# A nanobody against the flagellar protein FlgN

The target is FlgN, a flagellar biosynthesis protein from Pontibacillus, and the binder is a nanobody; residues are numbered sequentially along each chain shown.

Target sequence: MSVQPILEVMKKHYALHESLLNLSRKKTEALKPDDIDTLQALLVEERKHIQGINGIENKRGQLVEEWFRIYSPQTSEKTISNMLSVLPEDSEKFELAGLFESFVTVLAQLKEQEQLNTELTKQSLQFVDLTLNMIQPQAKDMNYGNPKGQQAKSESNRSMFDSKA

Starting nanobody: QVQLQESGGGLVQAGGSLRLSCAAAGRTSSIFAIGWFRQAPGKEREFVGTMLRISGTTYYADSVKGRFIISRDNAKNTVYLQMNSLKPEDTAVYYCAAFGSSGTSGVLEKYWGQGTQVTVSS

The two are predicted to dock like this:
Amino acid sequence: MSVQPILEVMKKHYALHESLLNLSRKKTEALKPDDIDTLQALLVEERKHIQGINGIENKRGQLVEEWFRIYSPQTSEKTISNMLSVLPEDSEKFELAGLFESFVTVLAQLKEQEQLNTELTKQSLQFVDLTLNMIQPQAKDMNYGNPKGQQAKSESNRSMFDSKA
Amino acid sequence: QVQLQESGGGLVQAGGSLRLSCAAAGRTSSIFAIGWFRQAPGKEREFVGTMLRISGTTYYADSVKGRFIISRDNAKNTVYLQMNSLKPEDTAVYYCAAFGSSGTSGVLEKYWGQGTQVTVSS
């Protein structure tokens, strides 16, 4: 029961998520001093990573489904966890199990990092509001084009990795 | 950037026991799994067993199940292979191996120690 094609796709899948975690950490550091130019550059790279992850997820899904069709057609949930439960104890299982365990950990770290980024963004917006309330705008209505609720939707709608696993 | 150093090999009588050690150094946080392989003369290197870094879950080849036990000492960054009820067919060079990130984005590597000889006499 060879898993080499799946293992190769999982290596790429892990690498993209590891890189995305690094970008998320850079976002945290840019949010602290409110470095908008750096944040904008990081968001461009982030979108490219998400596009690559979607393609890799599709390919992984196809390979995993084909594997179960050939080697374990009675298995209803076609997951890496269930694949590991069927595989013989050998070198390929060793690599896949280790990689999968580390991948799940990176996903958890990414979720935690993105939650922090969301909180820092909220704090930055609250600070701006407080400062503006202390400063009286000059002679005309200040319309910032900032309808209530849009900032929260913008952060959550970026779909970093809403925990789908 | 992971260095592995095996120790504990030697000569032992059949039915005896031996404990191998594998000390890991360098970027040990980048290791996903660490384990043991062996190679008898004229044969291909074969899997013996492994331990996953995060959970500590162990896997063993069928030929050693129930006789070999993998354990670790996180304070020393060391993984052990306790080999019990040894047989002459367990005679081989035993290698410690690690699978993990190379530190270069997107690159995963296997790392090998130099090997330690285990000889089981009848």

The structures here are models, and every effect on binding is a computed judgment, drawn from how a structure prediction model rates the interface, not a laboratory measurement.

## The CDR loops around Phe94 and Glu101

Problem: Phe99 sits in the binder's CDR3, where its aromatic ring lies against the target's Lys11, Phe94, Glu95 and Leu99. What does the replacement Phe99His do?

Solution: The design ranks far worse than the starting nanobody, which remains the best design so far. The model no longer places the complex with confidence, so no new contacts can be read. Histidine is smaller and more polar than phenylalanine, which probably suits this largely greasy contact less well.

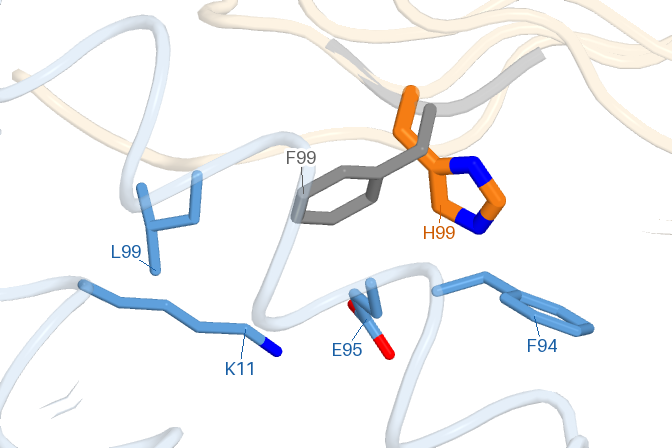
Close-up of Phe99His, with the old side chain gray, the new one orange and the target's Lys11, Phe94, Glu95 and Leu99 blue. Dashes in these pictures mark polar contacts in a single prediction; the text follows the consensus of the predictions, so the two can differ.

Problem: Ile34, in CDR1, makes only marginal contact with the target's Phe94. Does a polar side chain matter there, as in Ile34Gln?

Solution: Computed binding is about unchanged, and the replacement is not carried forward. Gln34 has the same marginal contact with Phe94. Elsewhere, the binder's Phe99 loses its contact with Lys11 and its Leu108 loses Tyr14. A side chain this far from the target probably has little direct influence.

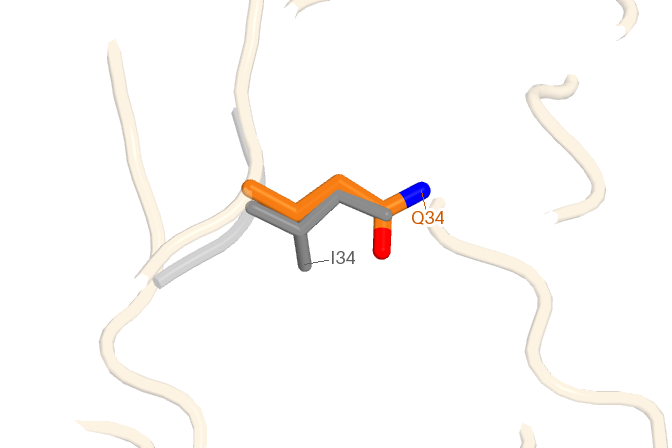
Close-up of Ile34Gln, with no target residue close enough to be drawn.

Problem: Gly106, in CDR3, has no side chain and just grazes the target's Ala15. What follows from filling the space with Gly106Leu?

Solution: This replacement is computed to be strongly unfavorable, and the starting nanobody stays in place. The modelled complex loses its confident arrangement, leaving no reliable contacts to describe. The likely problem is size: leucine adds bulk where the binder had none.

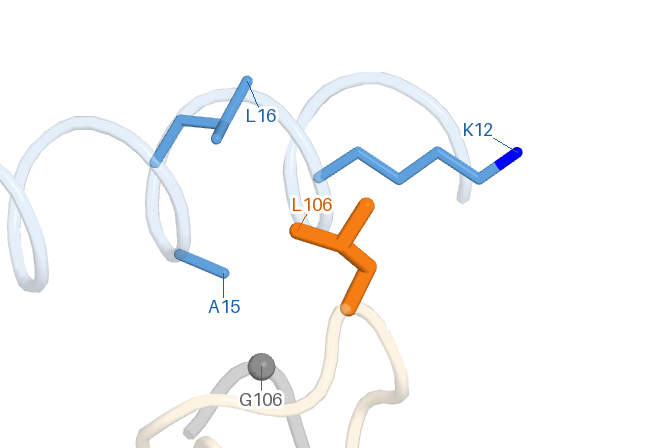
Close-up of Gly106Leu, with the target's Lys12, Ala15 and Leu16.

Problem: Ser55, in CDR2, hydrogen-bonds to the target's Glu101 through both its side chain and its backbone. Arginine carries a charge opposite to that of glutamate. How does Ser55Arg fare?

Solution: It ranks far worse, so Ser55 is kept. The model gives no dependable position for the altered complex. Opposite charge alone evidently does not rescue the design; the much larger side chain may not fit where serine does.

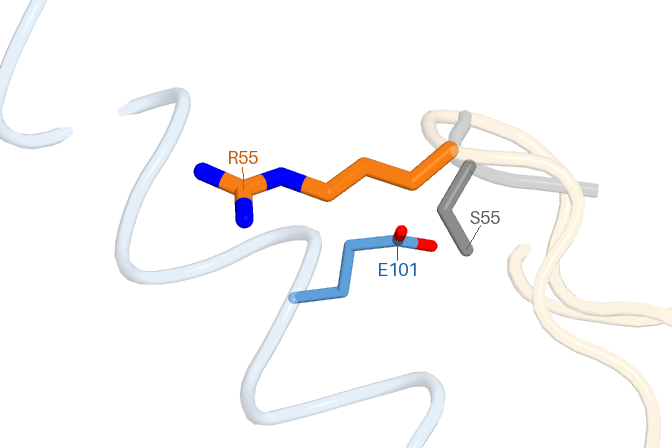
Close-up of Ser55Arg, with the target's Glu101.

Problem: Back at Ile34 in CDR1, with its slight contact with Phe94, what does a smaller, polar residue do in Ile34Thr?

Solution: Again there is essentially no change in computed binding, and isoleucine stays. Thr34 touches Phe94 as lightly as before. Like glutamine, threonine leaves the contact marginal, which probably explains the flat result.

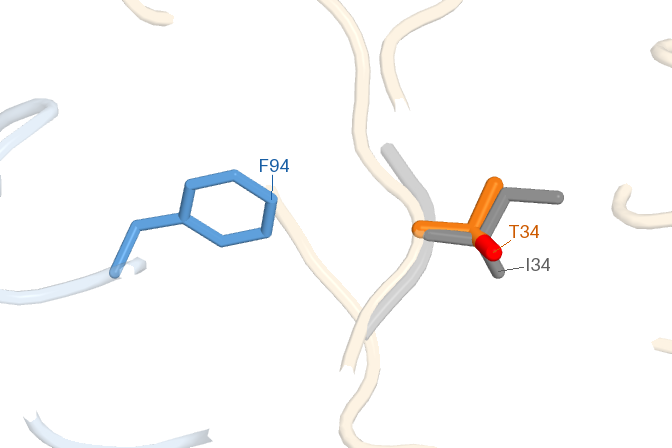
Close-up of Ile34Thr, with the target's Phe94.

Problem: Leu52, in CDR2, rests against the target's Ala97 and Glu101. What happens with Leu52Pro?

Solution: Computed binding goes up, and this becomes the best design so far. Pro52 keeps Glu101 but gives up Ala97. Around it, the binder's Phe32 gains Glu101 and Thr105 while losing Leu99, and Phe47 gains Lys93. Ala33 loses its closer contact with Phe94, and Tyr59 loses Glu89. With contacts both gained and lost, the model offers no clear reason for the improvement.

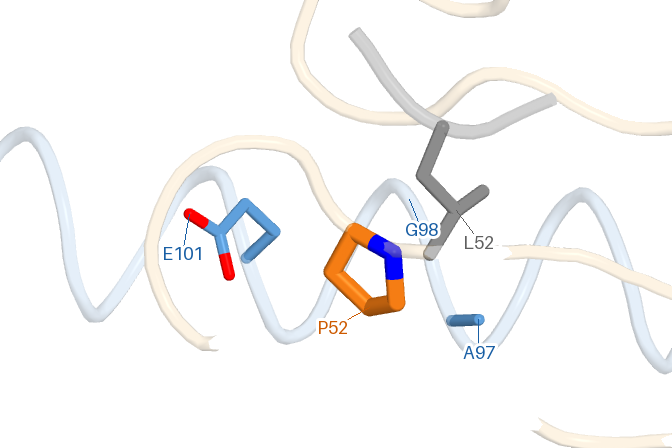
Close-up of Leu52Pro, with the target's Ala97, Gly98 and Glu101.

Problem: Ala98, in CDR3, is a small residue with a light contact to the target's Phe94. Can a larger hydrophobic side chain work there, as in Ala98Leu?

Solution: The design ranks far worse, and the version with Pro52 is retained. Its predicted complex is too uncertain to yield contacts. Leucine is just as greasy as the site might seem to want, so its extra bulk is the likelier difficulty.

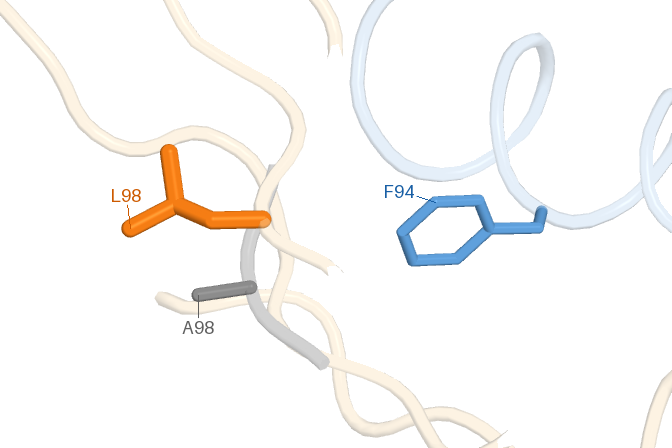
Close-up of Ala98Leu, with the target's Phe94.

## Position 33 in CDR1

Problem: In the best design so far, Ala33 only brushes the target's Phe94 and Gly98. What does the polar side chain of Ala33Asn bring?

Solution: The replacement is computed to be favorable and is carried forward. The side chain of Asn33 hydrogen-bonds to the backbone of Phe94 and sits more closely against Phe94 and Gly98. That new polar contact plausibly helps. Some contacts disappear elsewhere: the binder's Phe47 loses Lys93, Tyr59 loses Ala97 and Leu108 loses Leu99.

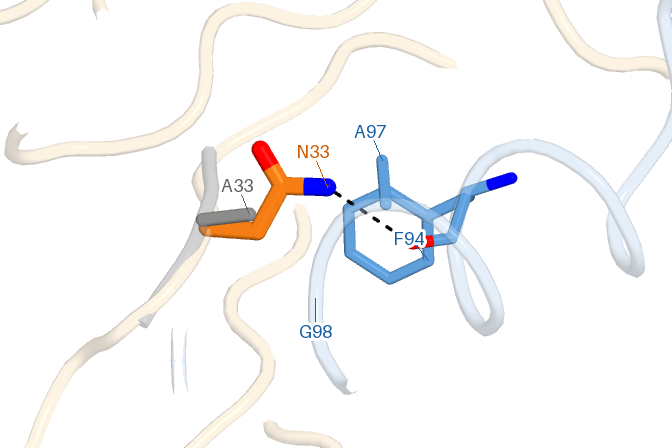
Close-up of Ala33Asn, with the target's Phe94, Ala97 and Gly98.

Problem: Asn33 now holds the backbone of Phe94 and touches Phe94 and Gly98. Could a large aromatic ring use the same surface, as in Asn33Trp?

Solution: It ranks far worse, and Asn33 stays. No trustworthy placement of the complex emerges. Tryptophan is much larger than asparagine, and crowding is the probable cause.

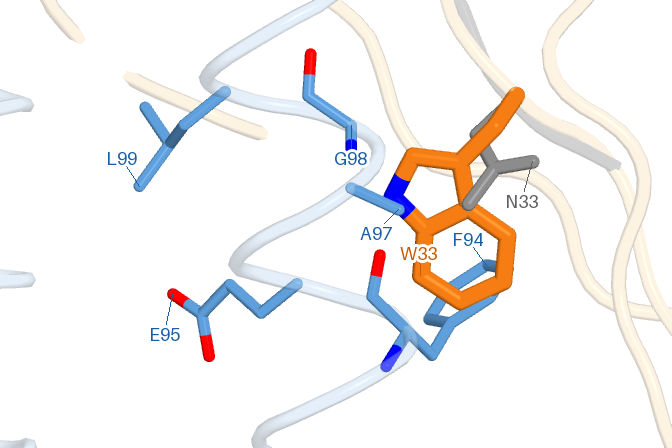
Close-up of Asn33Trp, the variant laid onto the earlier design's pose, with the target's Phe94, Glu95, Ala97, Gly98 and Leu99.

Problem: Histidine is smaller than tryptophan and, like asparagine, can hydrogen-bond. Does Asn33His preserve what Asn33 does at Phe94 and Gly98?

Solution: Computed binding goes down sharply, so this design is set aside too. The model again lacks confidence in how the partners meet. Polarity alone seems insufficient here; histidine's ring is bulkier than asparagine's side chain, which may be enough to disturb the fit.

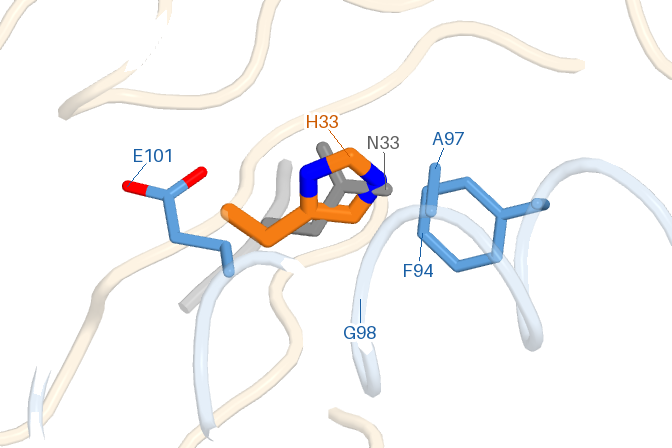
Close-up of Asn33His, with the target's Phe94, Ala97, Gly98 and Glu101.

## Position 32 in CDR1

Problem: Phe32 lies against the target's Tyr14, Glu101, Ser102 and Thr105. Phe32Tyr keeps the ring and adds a hydroxyl. What does that change?

Solution: The two designs rank about the same, and Phe32 remains. Tyr32 keeps all four contacts and adds a hydrogen bond to Tyr14, while the binder's Leu108 regains Leu99. The contacts do not show why these additions bring no computed benefit.

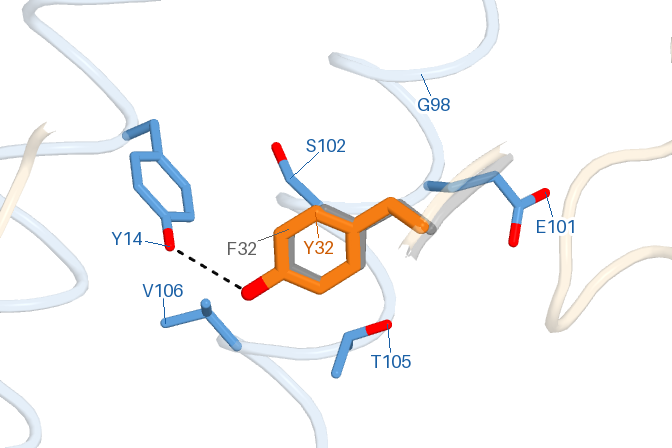
Close-up of Phe32Tyr, with the target's Tyr14, Gly98, Glu101, Ser102, Thr105 and Val106.

Problem: What if the ring goes altogether, and a small polar residue faces Tyr14, Glu101, Ser102 and Thr105 instead, as in Phe32Thr?

Solution: This design ranks better and becomes the best design so far. The side chain of Thr32 hydrogen-bonds to Ser102 and to the backbone of Gly98, and it still touches Glu101 and Ser102, though Tyr14 and Thr105 are given up. The binder's Arg53 gains a backbone hydrogen bond to Glu101. Its Asp62 no longer sits near the like-charged Glu89, and Tyr59 loses Leu84. The new polar contacts probably outweigh the lost ring.

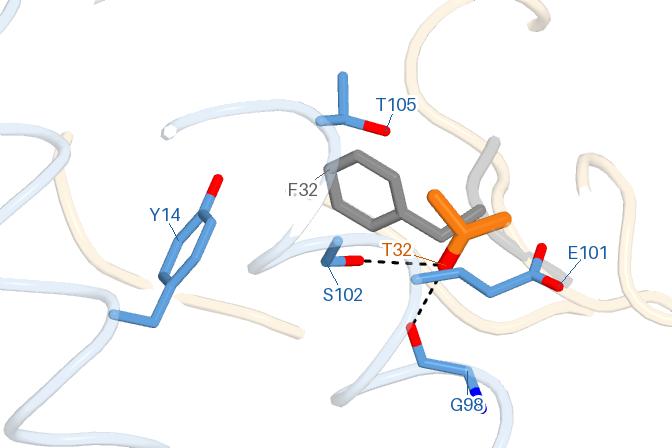
Close-up of Phe32Thr, with the target's Tyr14, Gly98, Glu101, Ser102 and Thr105.

## Position 59 in CDR2

Problem: Tyr59 now touches only Lys93 on the target. Does a larger aromatic surface help, as in Tyr59Trp?

Solution: There is no real shift in the ranking, and Tyr59 is kept. Trp59 reaches Leu84, Glu89, Lys93 and Ala97, a clearly wider contact. Why this earns nothing in the prediction is not evident from the contacts.

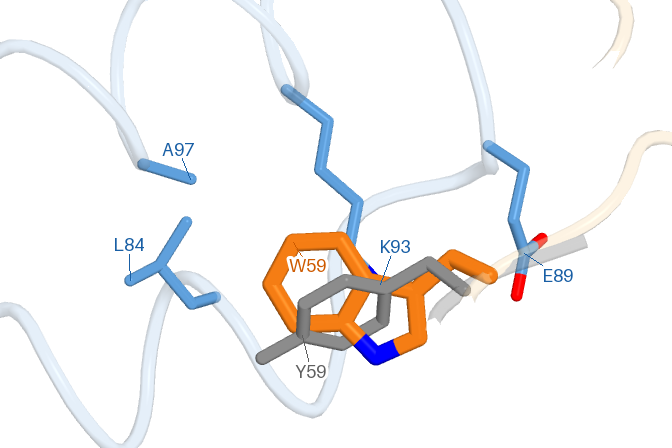
Close-up of Tyr59Trp, with the target's Leu84, Glu89, Lys93 and Ala97.

Problem: The same tyrosine, beside Lys93, has the acidic Glu89 nearby. What does a positive charge do in Tyr59Arg?

Solution: Computed binding goes up, and Arg59 is carried forward. It forms a salt bridge with Glu89, although it also lies near the like-charged Lys93. Opposite charge at Glu89 is the likely benefit. Other contacts shift as well: the binder's Ser105 hydrogen-bonds to Glu18, Lys110 to Ser91, and Phe37 gains Asp90. Phe47 loses Asp90 and Phe94, and Phe99 loses Phe94.

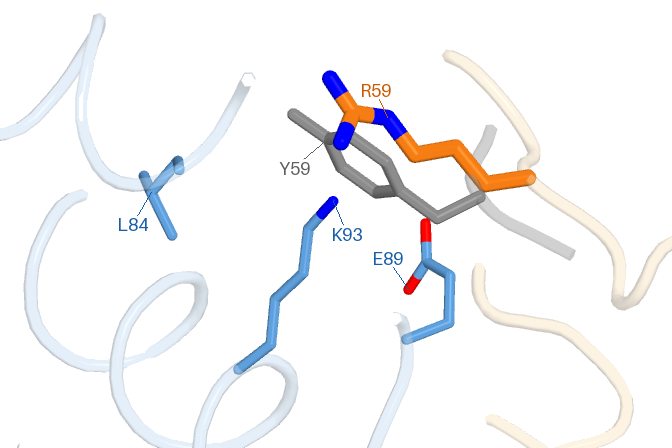
Close-up of Tyr59Arg, with the target's Leu84, Glu89 and Lys93.

## CDR1 and CDR2 revisited

Problem: Gly35, at the end of CDR1, makes slight contact with the target's Phe94. What does a hydrophobic side chain do there, in Gly35Leu?

Solution: It is computed to be highly unfavorable, and glycine stays. The model cannot settle the complex with confidence. Added bulk is the simplest explanation.

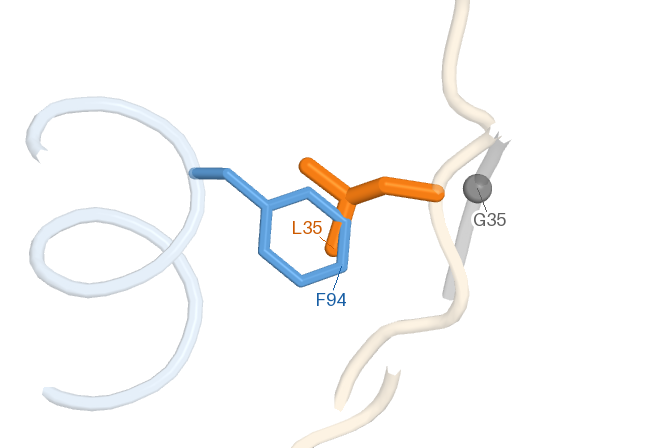
Close-up of Gly35Leu, the variant laid onto the earlier design's pose, with the target's Phe94.

Problem: Thr32 hydrogen-bonds to Ser102 and the backbone of Gly98, and touches Gly98, Glu101 and Ser102. Can a long, positively charged side chain do better beside Glu101, as in Thr32Arg?

Solution: The design ranks far worse, so Thr32 is retained. Arg32 still touches Gly98, Glu101 and Ser102 and adds Thr105, but both of threonine's hydrogen bonds vanish, as does the backbone hydrogen bond from the binder's Arg53 to Glu101. Losing these polar contacts probably costs more than the extra reach returns.

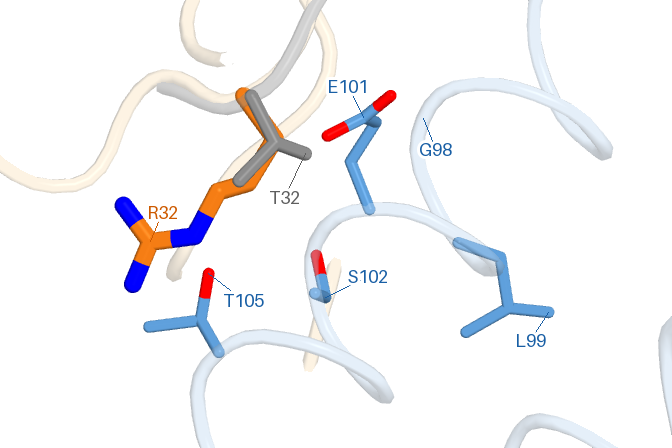
Close-up of Thr32Arg, with the target's Gly98, Leu99, Glu101, Ser102 and Thr105.

Problem: Arg59 makes a salt bridge with Glu89 while sitting near Lys93. Does another positive residue serve equally well, in Arg59Lys?

Solution: It ranks worse, and Arg59 remains. Lys59 has only a faint contact with Glu89, and the salt bridge is gone. Positive charge by itself therefore appears not to be enough; the side chain must also engage the glutamate.

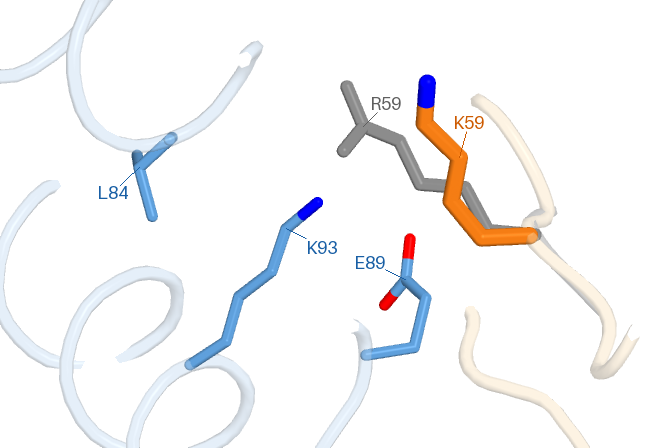
Close-up of Arg59Lys, with the target's Leu84, Glu89 and Lys93.

The overall best design carries Phe32Thr/Ala33Asn/Leu52Pro/Tyr59Arg and ranks far better than the starting nanobody, with a confidently predicted interface.

Final nanobody: QVQLQESGGGLVQAGGSLRLSCAAAGRTSSITNIGWFRQAPGKEREFVGTMPRISGTTRYADSVKGRFIISRDNAKNTVYLQMNSLKPEDTAVYYCAAFGSSGTSGVLEKYWGQGTQVTVSS

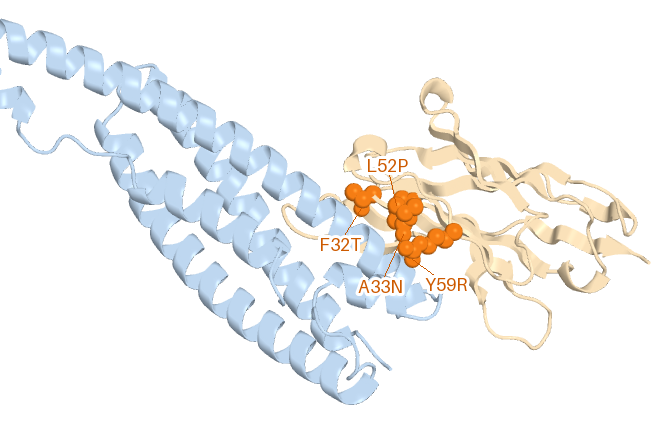
The whole final complex, with the target pale blue, the binder pale orange and the side chains that differ from the start shown as orange spheres.

## What this target wants from a binder

The predictions favor small, polar side chains in CDR1 where it meets the helix around Phe94 to Ser102. At position 32, threonine can hydrogen-bond to Ser102 and the backbone of Gly98; tyrosine gains nothing over phenylalanine, and arginine fares far worse than threonine. At position 33, asparagine suits the backbone of Phe94, while tryptophan and histidine are strongly disfavored.

In CDR2, position 59 favors arginine, which can pair with Glu89; lysine does not hold that contact in the model, and tryptophan's broader contact brings no gain over tyrosine. Ser55 is best left alone, since it meets Glu101 through side chain and backbone, and arginine there is predicted to be very costly. Proline is favored over leucine at position 52, for reasons the contacts leave open.

In CDR3, Phe99 is worth keeping over histidine. Lys110 forms a salt bridge with Glu95 in both the first and final models, but no replacement tests its importance.

What to avoid is mainly bulk in tight places: leucine at positions 35, 98 or 106 is predicted to be severely damaging. Position 34, by contrast, tolerates glutamine or threonine without visible gain. Matching a charge or widening a contact is not enough on its own; the predictions favor side chains that fit and make specific polar contacts.